# Interface mutations in a minibinder against a DUF29 domain-containing protein

The target is a DUF29 domain-containing protein from Hyellaceae.

Target sequence: MGNFNLLGLISKICQVKPNHLMNLDHLLILLNEIDIDNANQEAKQSLENYLKRLVENIFKLQYWELEKGRNYKYWQTMVSNSRSDIQKLIKCSPSLRRYMEQIYPKLYQDAVNLCQYEFYIPRNISIELEQILENNYFG

Starting binder sequence: GTEGWTDEEKEALDREKLSLIIERPDLRKKILKAIAEFGRKKKAAIESGGSPAAIKKADDALDKVISLMLELVALVAKSREVFAL

Folding the sequences together gives this model.
Amino acid sequence: MGNFNLLGLISKICQVKPNHLMNLDHLLILLNEIDIDNANQEAKQSLENYLKRLVENIFKLQYWELEKGRNYKYWQTMVSNSRSDIQKLIKCSPSLRRYMEQIYPKLYQDAVNLCQYEFYIPRNISIELEQILENNYFG
Amino acid sequence: GTEGWTDEEKEALDREKLSLIIERPDLRKKILKAIAEFGRKKKAAIESGGSPAAIKKADDALDKVISLMLELVALVAKSREVFAL
């Protein structure tokens, strides 16, 4: 987490007068001051949220019999959208793919535990990360 | 954060967050390309012995870098507001 000083950064950028002798290293340093590693944390947070949503909606489609008649299309849409959003994120950052692989087992179990408060999920099921990311997989 | 929000409001926030995540690295890449272009124009201006036309092209390329950096500052400021929710 870095300090973000909006007015200070604007002032520094505006003080870069057009000067054909400007040092490229100065420009690179300034770029890094603007965009400190907050983007990586934001991407990780979003990836976790989309993956939780994906797993939960797969469980709803498979096991929430009481609500399925009214919600089936909505849950399918949430699955498709979440999957698409995950792919967009990992396309931009290969390190996010590795992060997703690392967090998936705990995240999956957390989703099972959360959904159990609302509907029954059989205890002998397991969905691999590769399987849940398949475009045509809905359980 | 977003406790008490409707599903529609949470989905809209998620779409905004995704847009910001995609836009930041794209804009950073544009800035890196603009810096590289400035570097080429700077080298050409130096090799020309400081011809006014070559200096003008280098200055214009630096103006582009400055403009894109200001866009990135605005984008980062927006992202920090959105992700604080």

All structures and outcomes described here are computed predictions, untested by experiment.

## 1. I55Q

In the starting binder, which is the first baseline, I55 of helix 2 rests against target H20. Modeling suggests that, upon mutation to glutamine, the binder loses much of its affinity. No reliable bound structure emerges, but a polar amide may cover the histidine ring less well than a hydrocarbon side chain does. The baseline keeps I55.

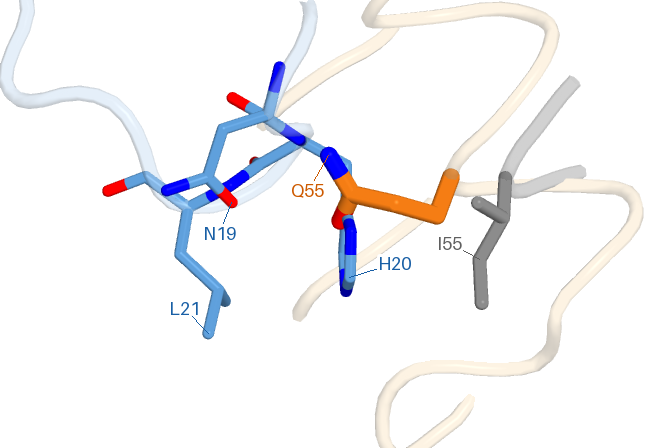
I55Q overlaid on the earlier pose, with the old side chain in gray, the new one in orange and target N19, H20 and L21 in blue. Only one of the repeated predictions is pictured each time, with dashes for its possible hydrogen bonds; some don't hold up in repeat predictions, and the text doesn't count them.

## 2. E11H and L72I

Binder E11, on helix 1, grazes target N81, while L72, on helix 2, lies against target I34. The E11H/L72I variant is expected to bind far less tightly than the baseline and is set aside. Its position on the target is uncertain. Isoleucine branches closer to the backbone than leucine and may fit I34 poorly, although the histidine could also be responsible.

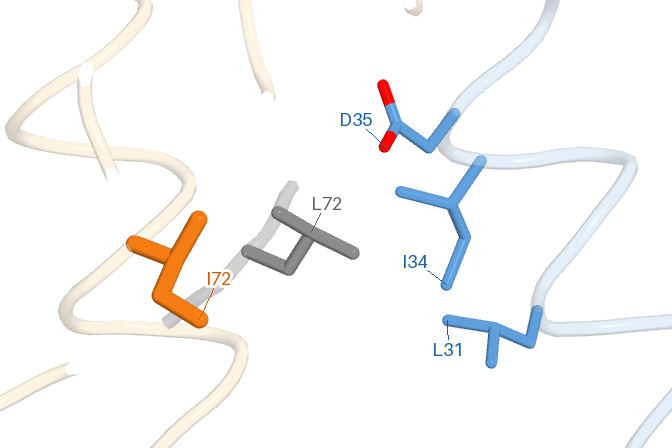
L72I overlaid on the earlier pose, beside target L31, I34 and D35.

## 3. L62A and L72S

On binder helix 2, L62 contacts target V16 and L27, and L72 contacts target I34. Carrying L62A and L72S, the binder is predicted to attach much less firmly. It cannot be placed with confidence. Both replacements are small and probably leave hydrophobic target surface uncovered, though their effects cannot be separated. Both leucines stay.

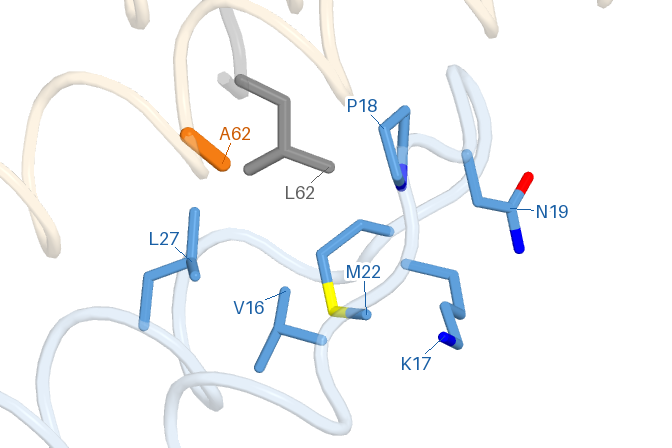
L62A overlaid on the earlier pose, near target V16, P18, M22 and L27.

## 4. R28L and D63E

Binder R28, on helix 1, touches target L31, hydrogen-bonds to N32 and forms a salt bridge with D35. Binder D63, on helix 2, has no stable partner. Together, R28L and D63E greatly weaken predicted binding and are dropped. No dependable complex is obtained, but leucine's inability to make either polar interaction is a plausible cause.

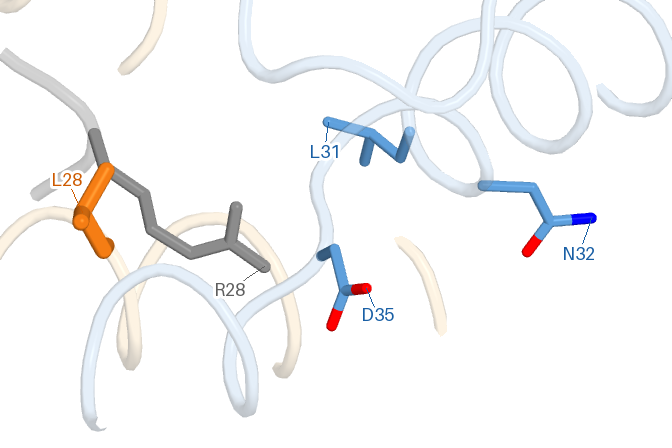
R28L with target L31, N32 and D35.

## 5. I31N and R80V

Binder I31, on helix 1, meets target L31, and R80, late in helix 2, lies against target F4. Modeling suggests that I31N and R80V together cost the binder much of its affinity. The binding mode is unresolved. Asparagine brings polarity to a hydrophobic contact and valine may be too short to reach F4, so either could contribute. Neither is kept.

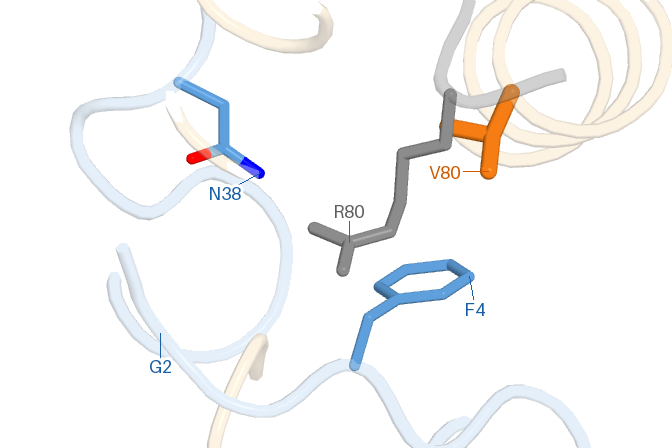
R80V overlaid on the earlier pose, near target G2, F4 and N38.

## 6. K42Q and I46A

Late in binder helix 1, K42 touches target L21 and hydrogen-bonds to the backbone of L21 and M22, whereas I46 makes no lasting target contact. The K42Q/I46A variant is expected to bind far more weakly than the baseline, which stands. No trustworthy pose results. Glutamine may be a poor substitute for lysine's long, charged reach to the target loop, or alanine may deprive the binder of internal support.

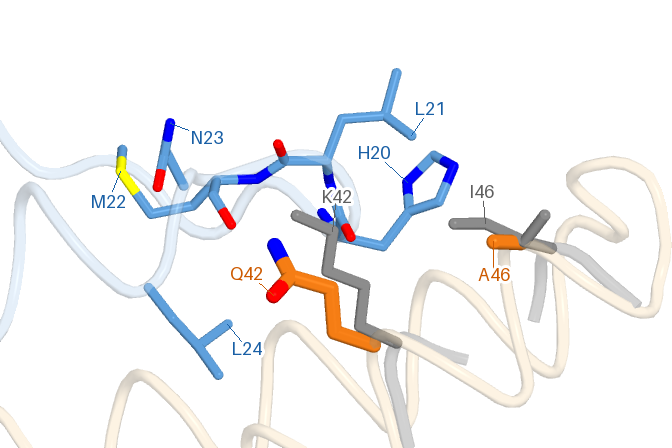
K42Q and I46A overlaid on the earlier pose, beside target H20 through L24.

## 7. D7M and I21M

On binder helix 1, D7 brushes target Y74, and I21 sits against target A43 and L89. With D7M and I21M, the binder is predicted to attach about as firmly as before. M21 keeps both partners, suggesting that another aliphatic shape fits here, while M7 finds none. Binder L72 and V76 gain contact with target D35, but the D14 hydrogen bond to target Y50 and the R24 salt bridge to target E42 disappear. The baseline is unchanged.

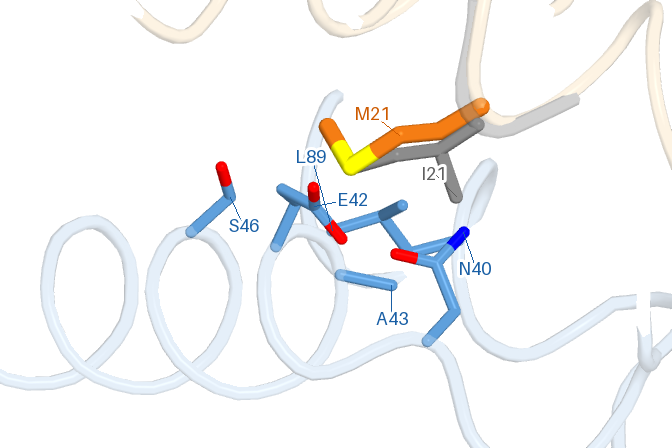
I21M among target E42, A43, S46 and L89.

## 8. P25S and I66P

Binder P25, in helix 1, has no persistent target contact, and I66, in helix 2, touches target V16. The combination of P25S and I66P strengthens predicted binding. S25 now meets target C92, and P66 retains V16. Binder L72 and V76 gain target D35, while K42 loses its hydrogen bond to target L21 and M69 leaves target L27.

The C92 contact may explain the gain, but proline tends to bend helices, so either mutation could also adjust the binder's shape. This variant becomes the baseline.

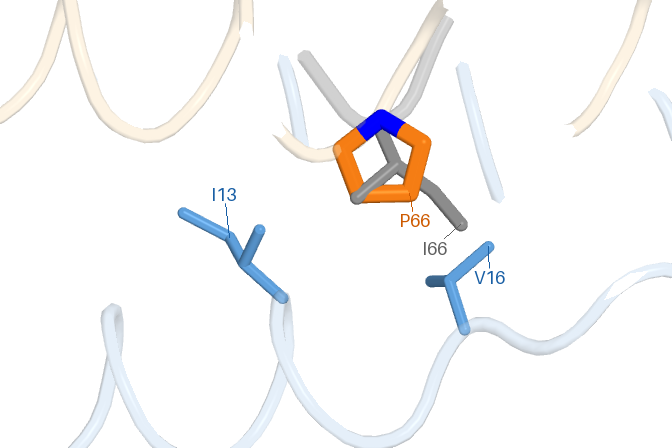
I66P with target I13 and V16.

## 9. D63K

In the new baseline, binder D63 lies against P18 in a target loop. Modeling suggests that the binder retains roughly the same affinity upon D63K. Lysine touches P18 too, so this contact appears indifferent to the sign of the charge. The mutation is not carried forward.

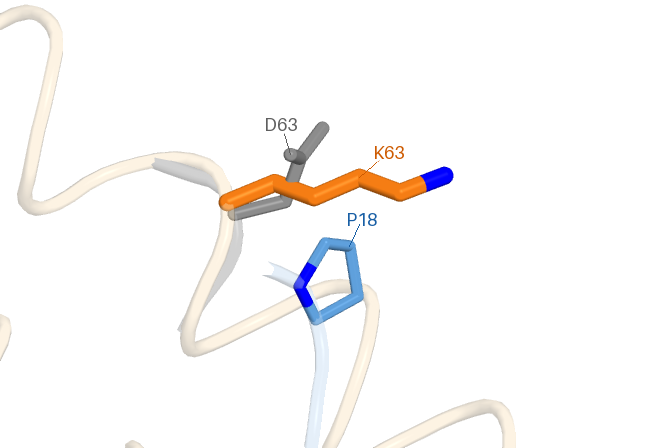
D63K beside target P18.

## 10. I22Y

Binder I22, on helix 1, contacts target K88 and C92. The I22Y variant is expected to bind less tightly than the baseline. Tyrosine keeps both partners and adds a hydrogen bond to the K88 backbone, so the contacts do not explain the loss. The ring may simply be too bulky to sit comfortably here, and I22 stays.

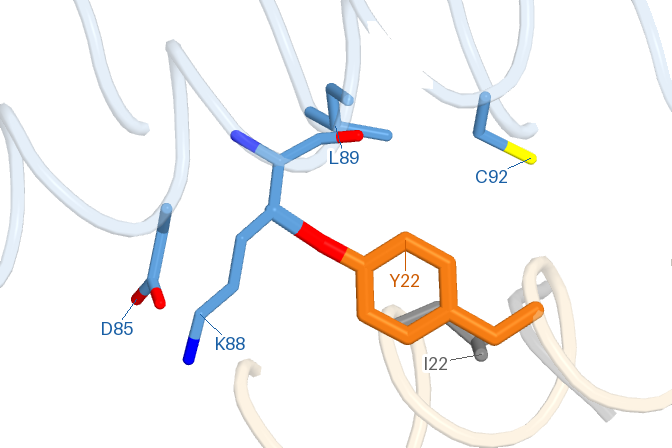
I22Y with target D85, K88, L89 and C92.

## 11. I22V and I35V

Binder I22 touches target K88 and C92, and I35, further along helix 1, touches target L27 and L28. Carrying valine at both positions, the binder is predicted to attach with about equal firmness. V22 keeps only C92 and V35 only L27, suggesting that the lost contacts matter little while a hydrophobic side chain remains. The baseline keeps both isoleucines.

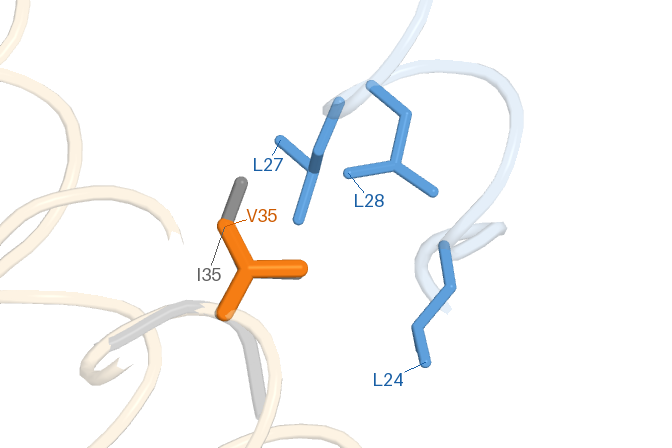
I35V with target L24, L27 and L28.

## 12. D59S

Binder D59, on helix 2, rests on target P18 and hydrogen-bonds to the backbone of N19 and H20. D59S leaves predicted binding essentially unchanged. Serine still touches P18 and bonds to that residue's backbone instead, which may compensate and implies that a negative charge is not required. It is not adopted.

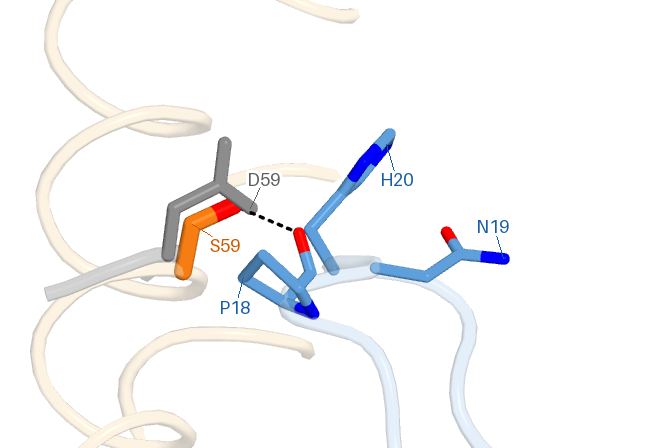
D59S beside target P18, N19 and H20.

## 13. K17Q and D59E

Binder K17, on helix 1, only skims target S46, while D59 engages the target loop from P18 to H20. Modeling suggests that, upon K17Q and D59E, the binder gains affinity. Q17 remains marginal, and E59 lies along P18, N19 and H20 without aspartate's hydrogen bonds. The longer side chain may fit the loop better, though removing the charge at position 17 could also help. Both mutations enter the baseline.

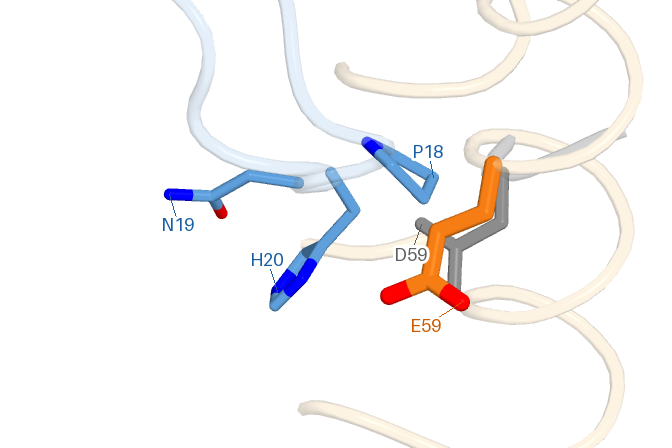
D59E beside target P18, N19 and H20.

## 14. K10Y and L70E

Binder K10, on helix 1, has no regular partner, whereas L70, on helix 2, covers target I10 and I13. The K10Y/L70E variant is expected to bind far less tightly than the baseline and is discarded. Y10 remains unengaged, and E70 keeps only I10. Binder F38 and I55 lose target H20 and K42 loses its packing against target L21, while F38 gains target P18 and P66 gains target C14. A carboxylate on this hydrophobic patch is the likelier cause and may shift the neighbouring interface.

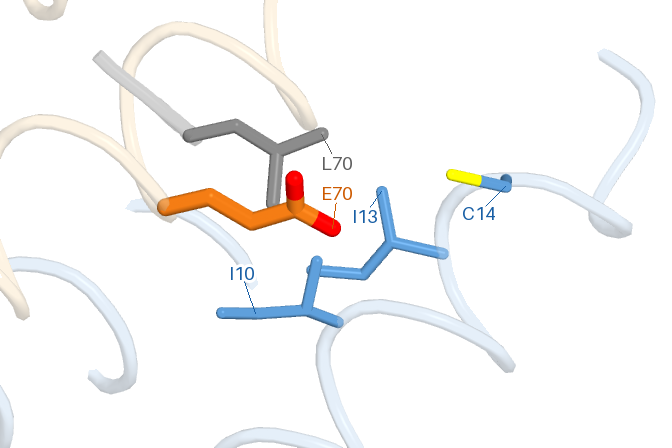
L70E with target I10, I13 and C14.

## 15. L18Y and I21L

On binder helix 1, L18 nestles against target Y50, D85 and L89, and I21 against target A43 and L89. Carrying L18Y and I21L, the binder is predicted to attach less firmly. Neither new residue holds a contact. Binder D14 loses its bonds to target Y50 and R53, and R15 its salt bridge to target D85, while R28 picks up target A39 and E42. The larger tyrosine may push this stretch of helix away, although I21L could share the responsibility. Neither is retained.

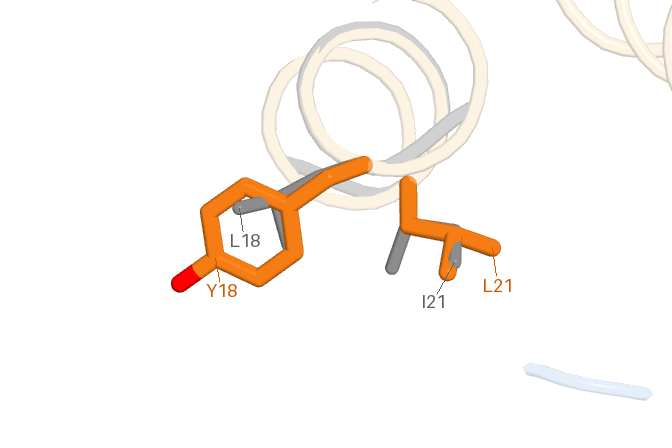
L18Y and I21L, with the old binder overlaid on the new pose and no target residue near enough to be drawn.

## 16. R24A and S25V

On binder helix 1, R24 forms salt bridges with target D35 and E42, and S25 touches target C92. Together, R24A and S25V sharply weaken predicted binding, and the baseline stands. The complex cannot be modelled reliably. Losing the positive charge that pairs with those acidic residues is a likely reason, though branched valine may also fit poorly.

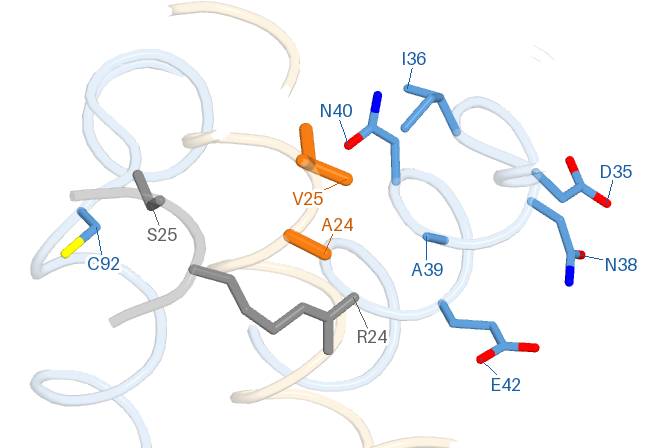
R24A and S25V with target D35, A39, E42 and C92.

## 17. E11Y

In the current baseline, binder E11 makes only glancing contact with target R53. Modeling suggests that the binder gains affinity upon E11Y. Tyrosine lies against target R53 and M78 and hydrogen-bonds to N81. Nearby, binder R15 gains a backbone hydrogen bond to target Y50, but also approaches the like charge of target K88. The ring and its hydroxyl probably suit this mixed nonpolar and polar surface. The shorter histidine of variant 2 came with L72I and offers no clean comparison. E11Y joins the baseline.

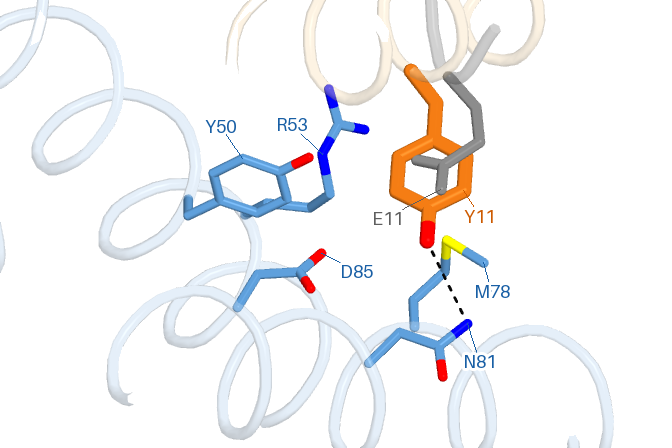
E11Y among target Y50, R53, M78 and N81.

## 18. R28W

Binder R28 now only brushes target L31 and D35. The R28W variant is expected to bind less tightly than the baseline and is not kept. Tryptophan settles against target L31 and I36. Binder R24 trades its salt bridge with target D35 for a hydrogen bond to the A39 backbone, L32 loses target L31, I35 moves from target L28 to L24, and V73 gains target L9. The bulky ring seems to disturb neighbouring interactions worth more than those it adds.

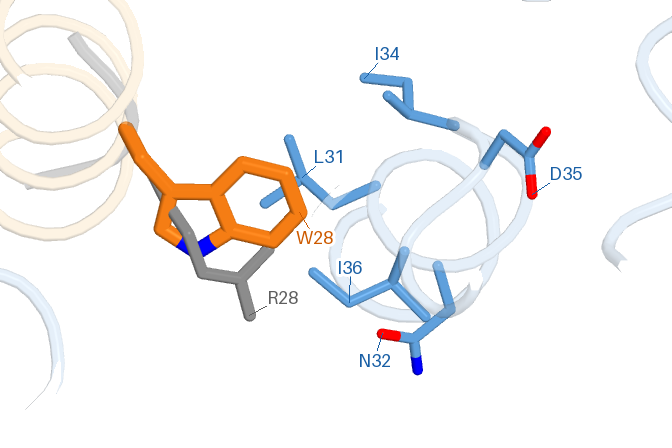
R28W with target L31, N32, D35 and I36.

## The final design and what the target favors

The best design overall is variant 17, which carries E11Y, K17Q, P25S, D59E and I66P. It is predicted to bind far better than the start, and its interface is modelled with confidence.

Final binder sequence: GTEGWTDEEKYALDREQLSLIIERSDLRKKILKAIAEFGRKKKAAIESGGSPAAIKKAEDALDKVPSLMLELVALVAKSREVFAL

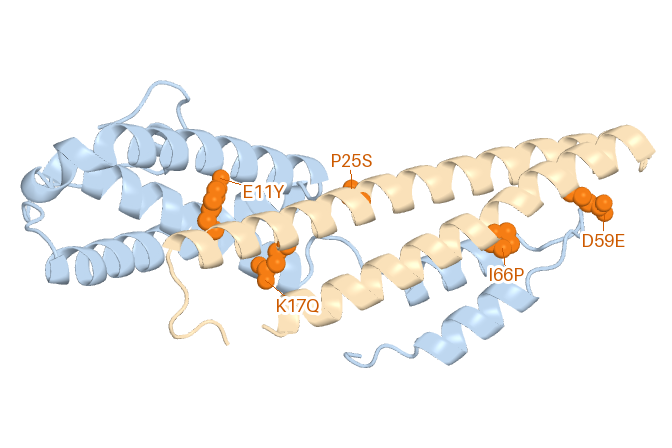
The final complex, with the target in pale blue, the binder in pale orange and side chains that differ from the start as orange spheres.

The predictions favor a broad hydrophobic face across both binder helices. On helix 1, L18 and I21 cover target L89, while I31, L32, I35 and F38 follow the target helix from L24 to L31. On helix 2, I55, L62, L70 and L72 meet target H20, V16, I10 and I34, respectively. Modest aliphatic changes appear tolerated at binder positions 21, 22 and 35.

Around this face, the predictions favor arginine at binder position 24 for target D35 and E42, lysine at 42 for the backbone of target L21 and M22, and tyrosine at 11 for target R53, M78 and N81. Only E11Y is shown to help on its own. Binder S25 with P66, and Q17 with E59, are supported as pairs, and position 63 accepts either charge.

The predictions disfavor glutamine at binder position 55, tyrosine at 22 and tryptophan at 28. Paired mutations also argue, less directly, against removing the positive charges at 24, 28 and 42, putting a bulky ring at 18, or placing small or polar residues at 31, 62, 70 and 72.